The target is a bacterial protein annotated as a putative zinc ribbon domain-containing protein, and the sequence used may be one domain of it. The site is largely helical, with neighbouring loops, and mixes hydrophobic and charged side chains.

Target sequence: MHNNTCLACGMPLNDKSDFGMKNEQGSFCKHCITPDQKVKSCEEIFNGGVQFFMTAIPGTEKNFAERIVRKNMNNLPYWKKNKSLCLKGAIATDKEFQEILSKLG

Starting antibody Fv: VH: QVQLVQSGAEVKKPGSSVKVSCKASGYTFTSYFIEWVRQAPGQGLEWMGIIYLKTGFADYNQRFKGRVTITADESTSTAYMELSSLRSEDTAVYYCARASGLFGIVIDLWGQGTLVTVSS VL: DIVMTQTPLSLSVTPGQPASISCRSSQSLEYNGVSNFFHWYLQKPGQSPQLLIYEVSSRESGVPDRFSGSGSGTDFTLKISRVEAEDVGVYYCMQNLQTPVTFGQGTKLEIK

In silico complex, binder last:
């Protein structure tokens, strides 16, 4: 069994129902793909990431979650190739990011 | 087969508690959220709370705060919802549901529901 | 809490004809110019709810292409291009932008 991660958001792809698209670069989850099989906009995926962190760690402030998501997405292969203005702005420090990842297990 | 199977129907007296179980199979239990939603007879859907199974962190609808506890047991792939101080208004079908994803943690799989009847 | 208001609450449709259900939120579901925290569920008679449309316009696997979703901000629409007998049930909109997660009051679809 191969565990893949989504190239656009970094989510684990653990179940067949999580997959949206696969290409030569790798896999994308269904939440990062439009109905016509294109990667969603940076803004859409960013907004989803912010909600994910705030839900997964209750009490996480929105501005902090935003900085975490910018850090995460800027490091993902898809956004390194497809730079977007939506990811310009304050990012979390390496220490802040490591602390959040440890809380997510 | 990916599924959520809930415990059977219960009849309870006012003032007592109920604990509904929700057993997951066919997927990696700890990689998802479990949400609880109830539906009173002839009524719509009411969200009760959520648990992230990897961390055990839970959050609740403020309407139920103090009466509802959501827990999970990784070793048995089972989530639980306990509702205390039951009233007749708590008569409903209680659903567990699996959720994941970016945009608000989307429910994509529902259990079969558990009827809890509270009568005096 | 964000209140989700559906119209109509009941719909009776001749097979093969279109249907349209509207849902309005009490607050904008937009974040950074994009609305994604809005979903549709269908509860067929005697069944658990099932995901129909996620993130405004994406069809869940197995959902026929006669179902389409659209909208942004506070106004969202579910359309069925040609209603079939299997489409009967109660349709619920849902927002998960903020807790508590809230559902619309439901729209009952019946075949005329």
């Amino acid at each position: 069994m191969h565990n893949n991660t989504c190239l656009a958001c970094g989510m684990p792809l653990n179940d067949k129902s999580d997959f949206g698209m696969k290409n030569e670069q790798g896999s994308f989850c269904k939440h990062c793909i439009t109905p016509d099989q294109k990667v969603k906009s940076c803004e859409e995926i960013f907004n989803g990431g912010v909600q994910f962190f705030m839900t997964a760690i209750p009490g996480t402030e929105k501005n902090f979650a935003e900085r975490i998501v910018r850090k995460n997405m800027n490091n993902l292969p898809y956004w390194k190739k497809n730079k977007s203005l939506c990811l310009k702005g304050a990012i979390a420090t390496d220490k802040e990011f490591q602390e959040i990842l440890s809380k997510l297990g | 087969q990916v599924q959520l199977v809930q415990s059977g129907a219960e009849v309870k007296k006012p003032g007592s508690s109920v604990k509904v179980s929700c057993k997951a199979s066919g997927y990696t239990f700890t990689s998802y959220f479990i949400e609880w939603v109830r539906q009173a007879p002839g009524q719509g859907l009411e969200w009760m709370g959520i648990i992230y199974l990897k961390t055990g962190f839970a959050d609740y609808n403020q309407r139920f705060k103090g009466r509802v506890t959501i827990t999970a047991d990784e070793s048995t792939s089972t989530a639980y919802m306990e509702l205390s101080s039951l009233r007749s208004e708590d008569t409903a079908v209680y659903y567990c549901a699996r959720a994941s994803g970016l945009f608000g943690i989307v429910i994509d799989l529902w259990g079969q529901g558990t009827l809890v009847t509270v009568s005096s | 809490d964000i209140v989700m208001t559906q119209t109509p609450l009941s719909l009776s449709v001749t097979p093969g004809q279109p249907a349209s259900i509207s849902c309005r939120s009490s607050q904008s579901l937009e974040y950074n110019g994009v609305s994604n925290f809005f979903h549709w569920y269908l509860q067929k008679p005697g069944q658990s709810p099932q995901l129909l449309i996620y993130e405004v316009s994406s069809r869940e696997s197995g959902v026929p292409d006669r179902f389409s979703g659209s909208g942004s901000g506070t106004d969202f629409t579910l359309k069925i291009s040609r209603v079939e007998a299997e489409d009967v049930g109660v349709y619920y909109c849902m927002q998960n932008l903020q807790t508590p997660v809230t559902f619309g009051q439901g729209t009952k679809l019946e075949i005329k």

All structures and changes in binding described here come from prediction, not measurement. Numbering is sequential along each chain. Binder residues are marked heavy or light, and all others belong to the target. Each candidate is built from and compared with the incumbent, the best design so far, and its substitutions carry forward only if it ranks better.

The first candidate combines heavy Tyr32His and heavy Phe33His. The tyrosine hydrogen-bonds to Asp18, and the phenylalanine rests against Phe52, Thr55 and Ala56. The predicted effect is strongly negative, and no reliable bound arrangement emerges. A polar ring may suit that largely nonpolar patch poorly, although this pair cannot separate the substitutions.

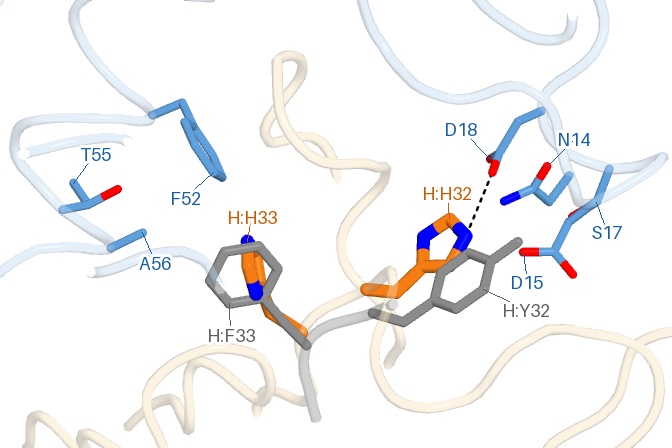
Heavy Tyr32His and Phe33His near Asp18, Phe52, Thr55 and Ala56, with old side chains gray, new ones orange and target residues blue. Only one of the repeated predictions is pictured each time, with dashes for its possible hydrogen bonds; some don't hold up in repeat predictions, and the text doesn't count them.

Heavy Thr55Tyr enlarges a residue touching Leu104, while light Asn32Thr changes a hydrogen-bond partner of Asn47. This candidate ranks far worse. The new threonine keeps the bond, and the tyrosine lies against Lys103 and Leu104 and hydrogen-bonds to the target backbone from Ser102 to Gly105. These contacts do not explain the loss.

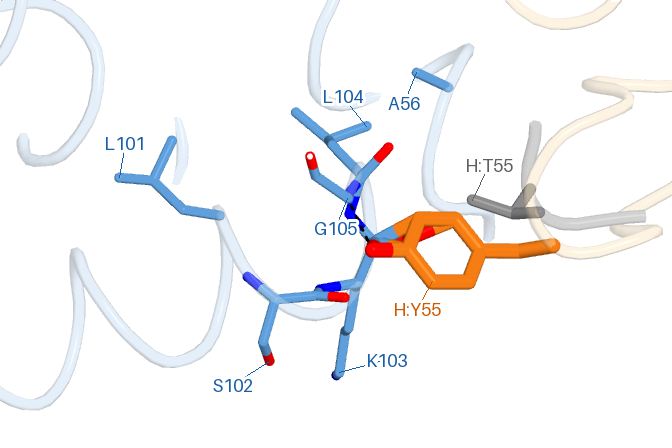
Heavy Thr55Tyr with Ala56 and the target segment from Leu101 to Gly105.

Heavy Phe103Glu replaces a CDR-H3 ring that contacts His31, Lys40, Glu44, Ile45 and Gly48. Predicted binding is greatly reduced, and the Fv cannot be placed with confidence. A carboxylate probably loses the ring's packing and is costly to shield from water.

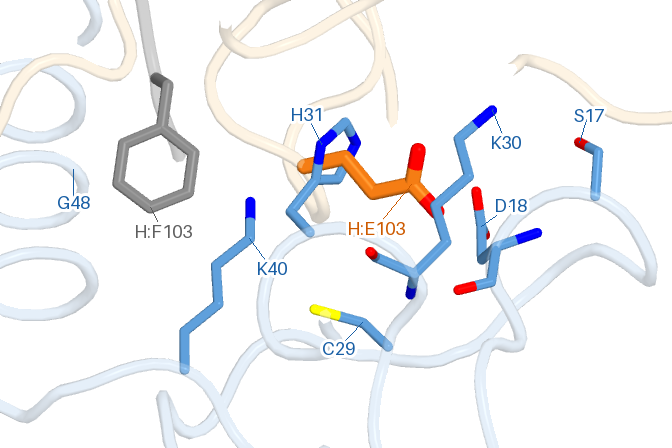
Heavy Phe103Glu overlaid on the incumbent's pose, near Lys30, His31, Lys40 and Gly48.

The next candidate pairs heavy Tyr52Ile, at a contact with Ala56 and Leu104, with light Asn32Gln, at the hydrogen bond to Asn47. It is expected to be a weaker binder. The glutamine stays against Asn47 and reaches Glu66, but the isoleucine only grazes the tyrosine's partners. Heavy Phe33 also loses Thr55 and heavy Phe57 loses Ile57, so looser packing may contribute.

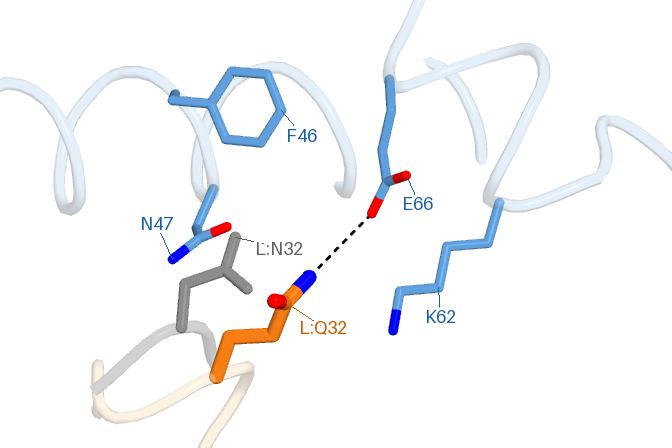
Light Asn32Gln among Phe46, Asn47, Lys62 and Glu66.

Heavy Ser100Leu alters a residue at the fringe of Asp18 and His31, and light Asn36Thr alters one that touches and hydrogen-bonds to Glu44. Predicted binding is essentially unchanged. The leucine settles against Met11 and His31 while the threonine makes no lasting contact, so gain and loss may cancel.

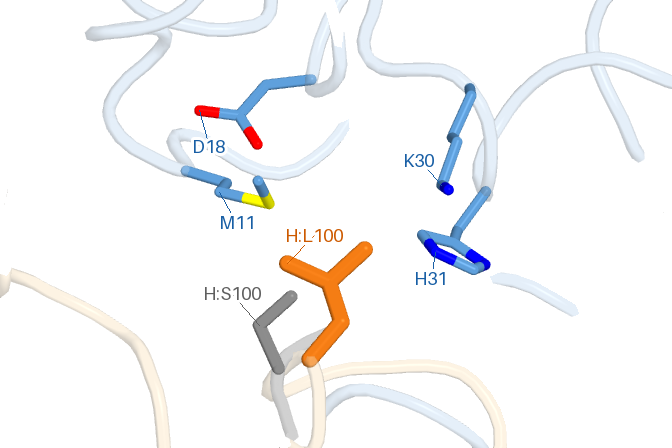
Heavy Ser100Leu beside Met11, Asp18, Lys30 and His31.

Heavy Tyr52Ile, facing Ala56 and Leu104, now accompanies light Tyr31Glu. The light-chain tyrosine covers Phe46, Asn47, Val50 and Lys62 and hydrogen-bonds to Glu66. The candidate ranks about level with the incumbent. The isoleucine retains Ala56, and the glutamate keeps a backbone hydrogen bond to Asn47 and forms a salt bridge with Lys62, which may offset the missing ring.

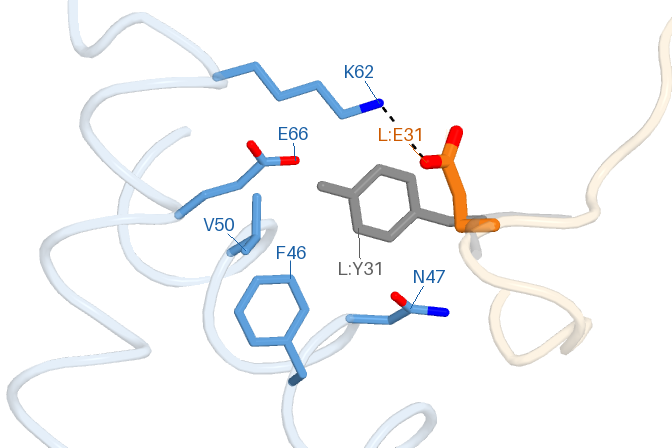
Light Tyr31Glu with Phe46, Asn47, Val50, Lys62 and Glu66.

Heavy Thr55Met changes the contact with Leu104, and light Glu60Gln neutralises a salt-bridge partner of Lys30. The predicted effect is negative. Methionine spreads across Ala56, Lys103 and Leu104, but heavy Phe33 loses Thr55 and Ala56, and the glutamine hardly reaches Lys30. Either the lost charge pair or the disturbed packing could be responsible.

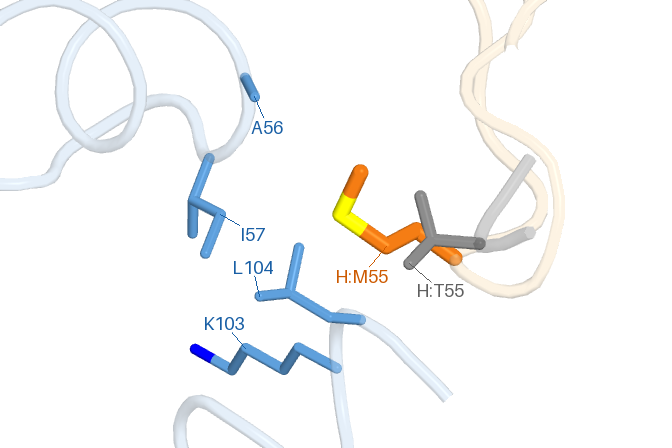
Heavy Thr55Met near Ala56, Ile57, Lys103 and Leu104.

Heavy Ile105Phe replaces a side chain lying on Phe52 and Thr55, while light Tyr54Glu replaces a framework ring against Lys30 and His31. Together they rank worse. The phenylalanine contacts Gln51 and Thr55 but not Phe52, and the glutamate only skims His31. Heavy Val106 loses its packing with His31 and light Glu55 its hydrogen bond, suggesting a poorer fit around that histidine.

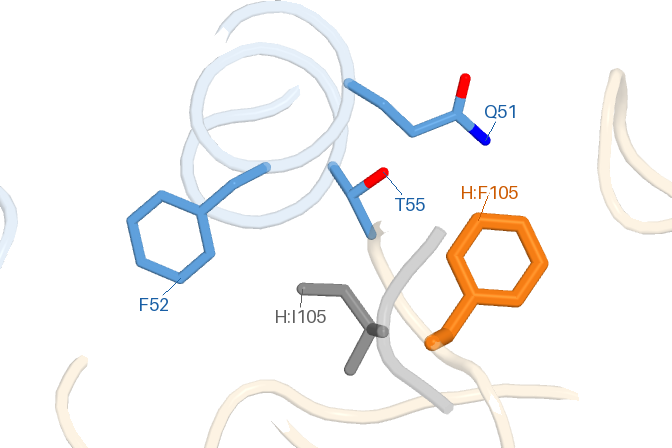
Heavy Ile105Phe with Gln51, Phe52 and Thr55.

Heavy Phe33Ile changes the ring on Phe52, Thr55 and Ala56, and heavy Ala58Met changes a marginal neighbour of target Pro58. Predicted binding is reduced. Neither new side chain holds a steady contact, although heavy Phe57 picks up Thr55 and Ala56. The shorter, branched isoleucine probably cannot span the patch as the ring does.

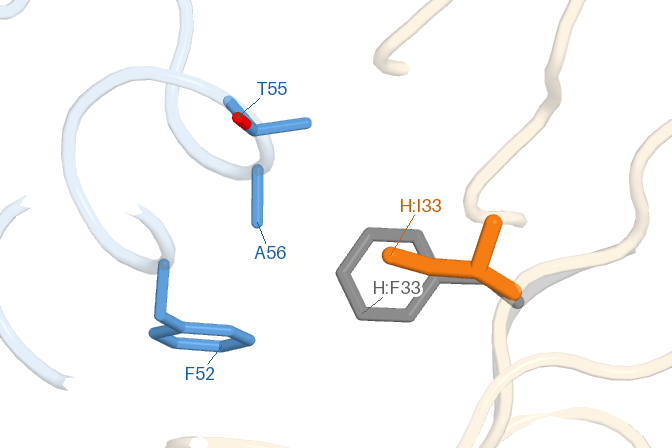
Heavy Phe33Ile with Phe52, Thr55 and Ala56.

Heavy Tyr52Asp, made alone, replaces the ring touching Ala56 and Leu104. The candidate is expected to be a much weaker binder, and its position on the target is uncertain. A likely cause is the placement of a charge beside nonpolar side chains.

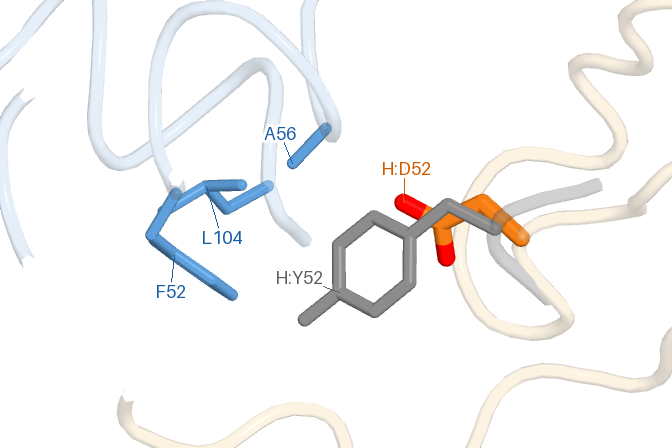
Heavy Tyr52Asp near Phe52, Ala56 and Leu104.

Heavy Tyr52Val puts a small hydrophobic residue at the same contact with Ala56 and Leu104. The predicted effect is roughly neutral. Valine merely brushes Ala56 and Lys103, so the ring appears dispensable. This points to charge, more than lost bulk, as the trouble with aspartate.

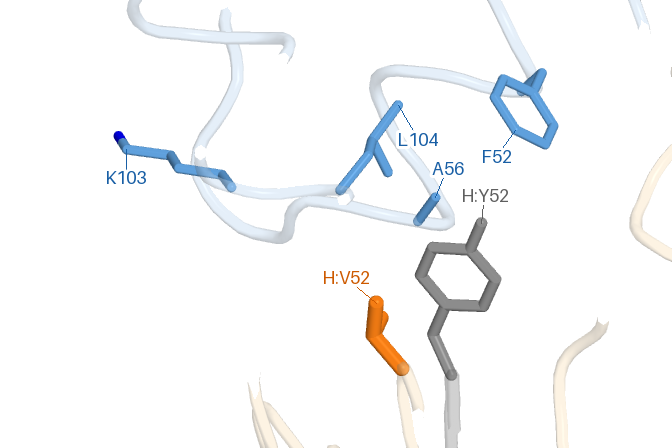
Heavy Tyr52Val near Phe52, Ala56, Lys103 and Leu104.

Light Glu55Leu comes with light Asn96Gln. The glutamate hydrogen-bonds to His31 and pairs with Lys40, and the asparagine bonds to Gln51 through its backbone. The candidate ranks about the same. Glutamine preserves the backbone bond, while leucine has only a glancing contact with Lys40. A new hydrogen bond from light Ser35 to Asn47 may partly compensate.

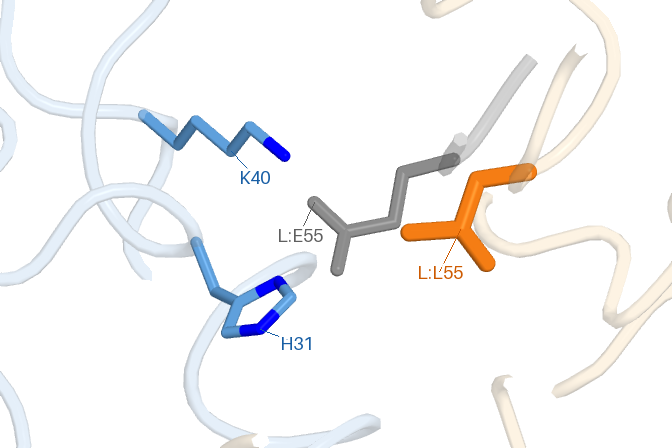
Light Glu55Leu beside His31 and Lys40.

Heavy Ala58Pro changes the CDR-H2 residue that lies just within reach of target Pro58. Predicted binding is improved, and this candidate becomes the incumbent. The proline itself remains peripheral, but heavy Thr55 and light Asn36 gain hydrogen bonds to the backbones of Ala56 and Glu44, respectively, and light Asn32 meets Phe46. Proline restricts backbone motion, so the benefit may come indirectly from loop shape.

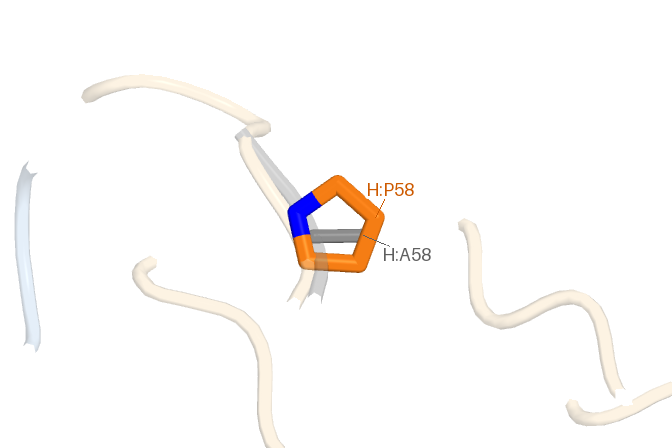
Heavy Ala58Pro, with no target residue close enough to be drawn.

Heavy Phe103Arg replaces a ring that, in the new incumbent, sits against Cys9, Gly48 and Gly49. It ranks far worse, with no dependable model of the complex. Because both charges fare badly here, the position probably needs a hydrophobic group that can lie close against the glycines of the target helix.

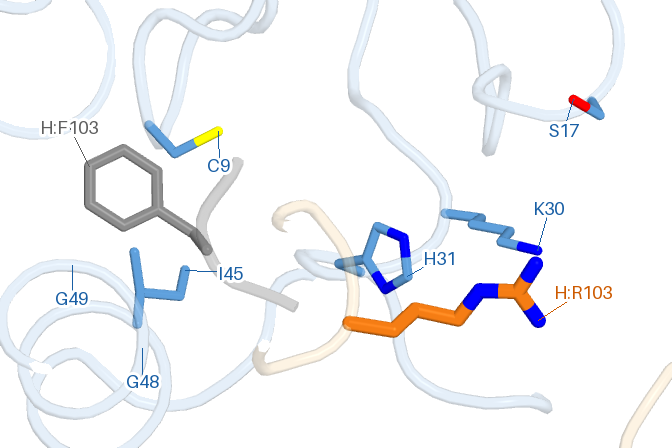
Heavy Phe103Arg overlaid on the incumbent's pose, near Cys9, His31, Ile45, Gly48 and Gly49.

Heavy Phe33His, now on its own, changes the contact with Phe52, Thr55 and Ala56. Predicted binding is sharply reduced. The histidine finds no stable partner, the Fv shifts, and heavy Tyr32 loses contacts with Asp15 and Asp18. Taken with the isoleucine candidate, this suggests that the patch needs both the size and the hydrophobicity of phenylalanine.

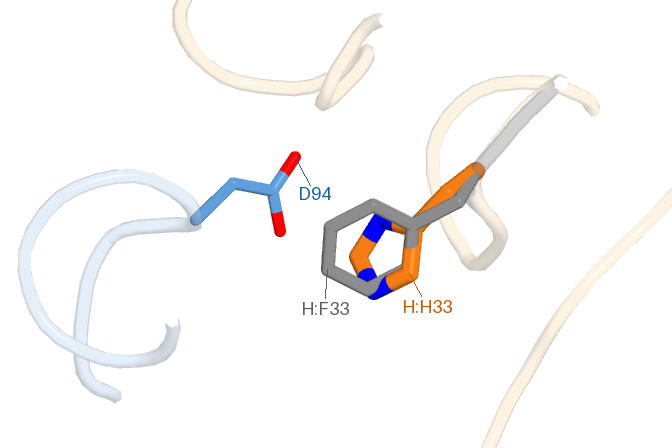
Heavy Phe33His, with the incumbent overlaid on the candidate's pose and target Asp94 drawn.

Heavy Ile34Met alters a residue with no persistent target contact, and heavy Phe57Leu alters one resting on target Pro58. The predicted effect is positive, and both substitutions are kept. Leucine contacts Ile57 as well as Pro58, while methionine stays out of the interface. Leucine may fit this target loop better, or methionine may adjust packing within the Fv, and neither is tested alone.

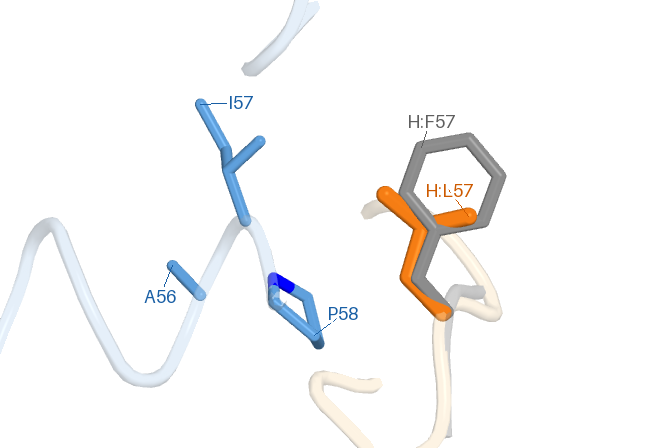
Heavy Phe57Leu with target Ala56, Ile57 and Pro58.

The best design overall carries heavy Ile34Met, Phe57Leu and Ala58Pro, and it ranks far better than the start, with a confidently predicted interface.

Final sequence: VH: QVQLVQSGAEVKKPGSSVKVSCKASGYTFTSYFMEWVRQAPGQGLEWMGIIYLKTGLPDYNQRFKGRVTITADESTSTAYMELSSLRSEDTAVYYCARASGLFGIVIDLWGQGTLVTVSS VL: DIVMTQTPLSLSVTPGQPASISCRSSQSLEYNGVSNFFHWYLQKPGQSPQLLIYEVSSRESGVPDRFSGSGSGTDFTLKISRVEAEDVGVYYCMQNLQTPVTFGQGTKLEIK

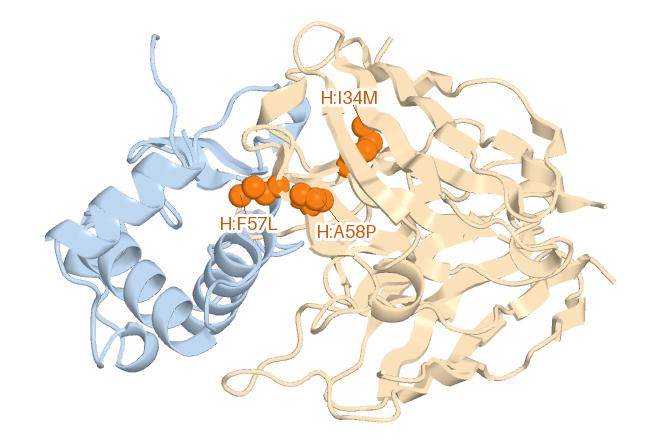
The final complex, with the target pale blue, the binder pale orange and side chains that differ from the start as orange spheres.

Against this target, the predictions favor an interface built on two phenylalanines. Heavy Phe33 covers Phe52, Thr55 and Ala56, and heavy Phe103 ends up among Cys9, Met11, Ile45, Gly48, Gly49, Phe52 and Phe53. In CDR-H2 they favor an uncharged residue such as tyrosine or valine at heavy 52, the small threonine at heavy 55 and proline at heavy 58, along with leucine at heavy 57 paired with methionine at heavy 34. Around this core, the final model has salt bridges from heavy Asp108 and light Glu60 to Lys30, light Tyr54 against His31, and CDR-L1 hydrogen bonds to Asn47. Light 31, 36, 55 and 96 appear more tolerant in the pairs tried.

The clearest things to avoid are charge at heavy 103, aspartate at heavy 52 and histidine at heavy 33. Paired substitutions also argue, less firmly, against enlarging heavy 55 or heavy 105 and against giving up light Tyr54 or light Glu60. Added contacts alone do not reliably improve predicted binding.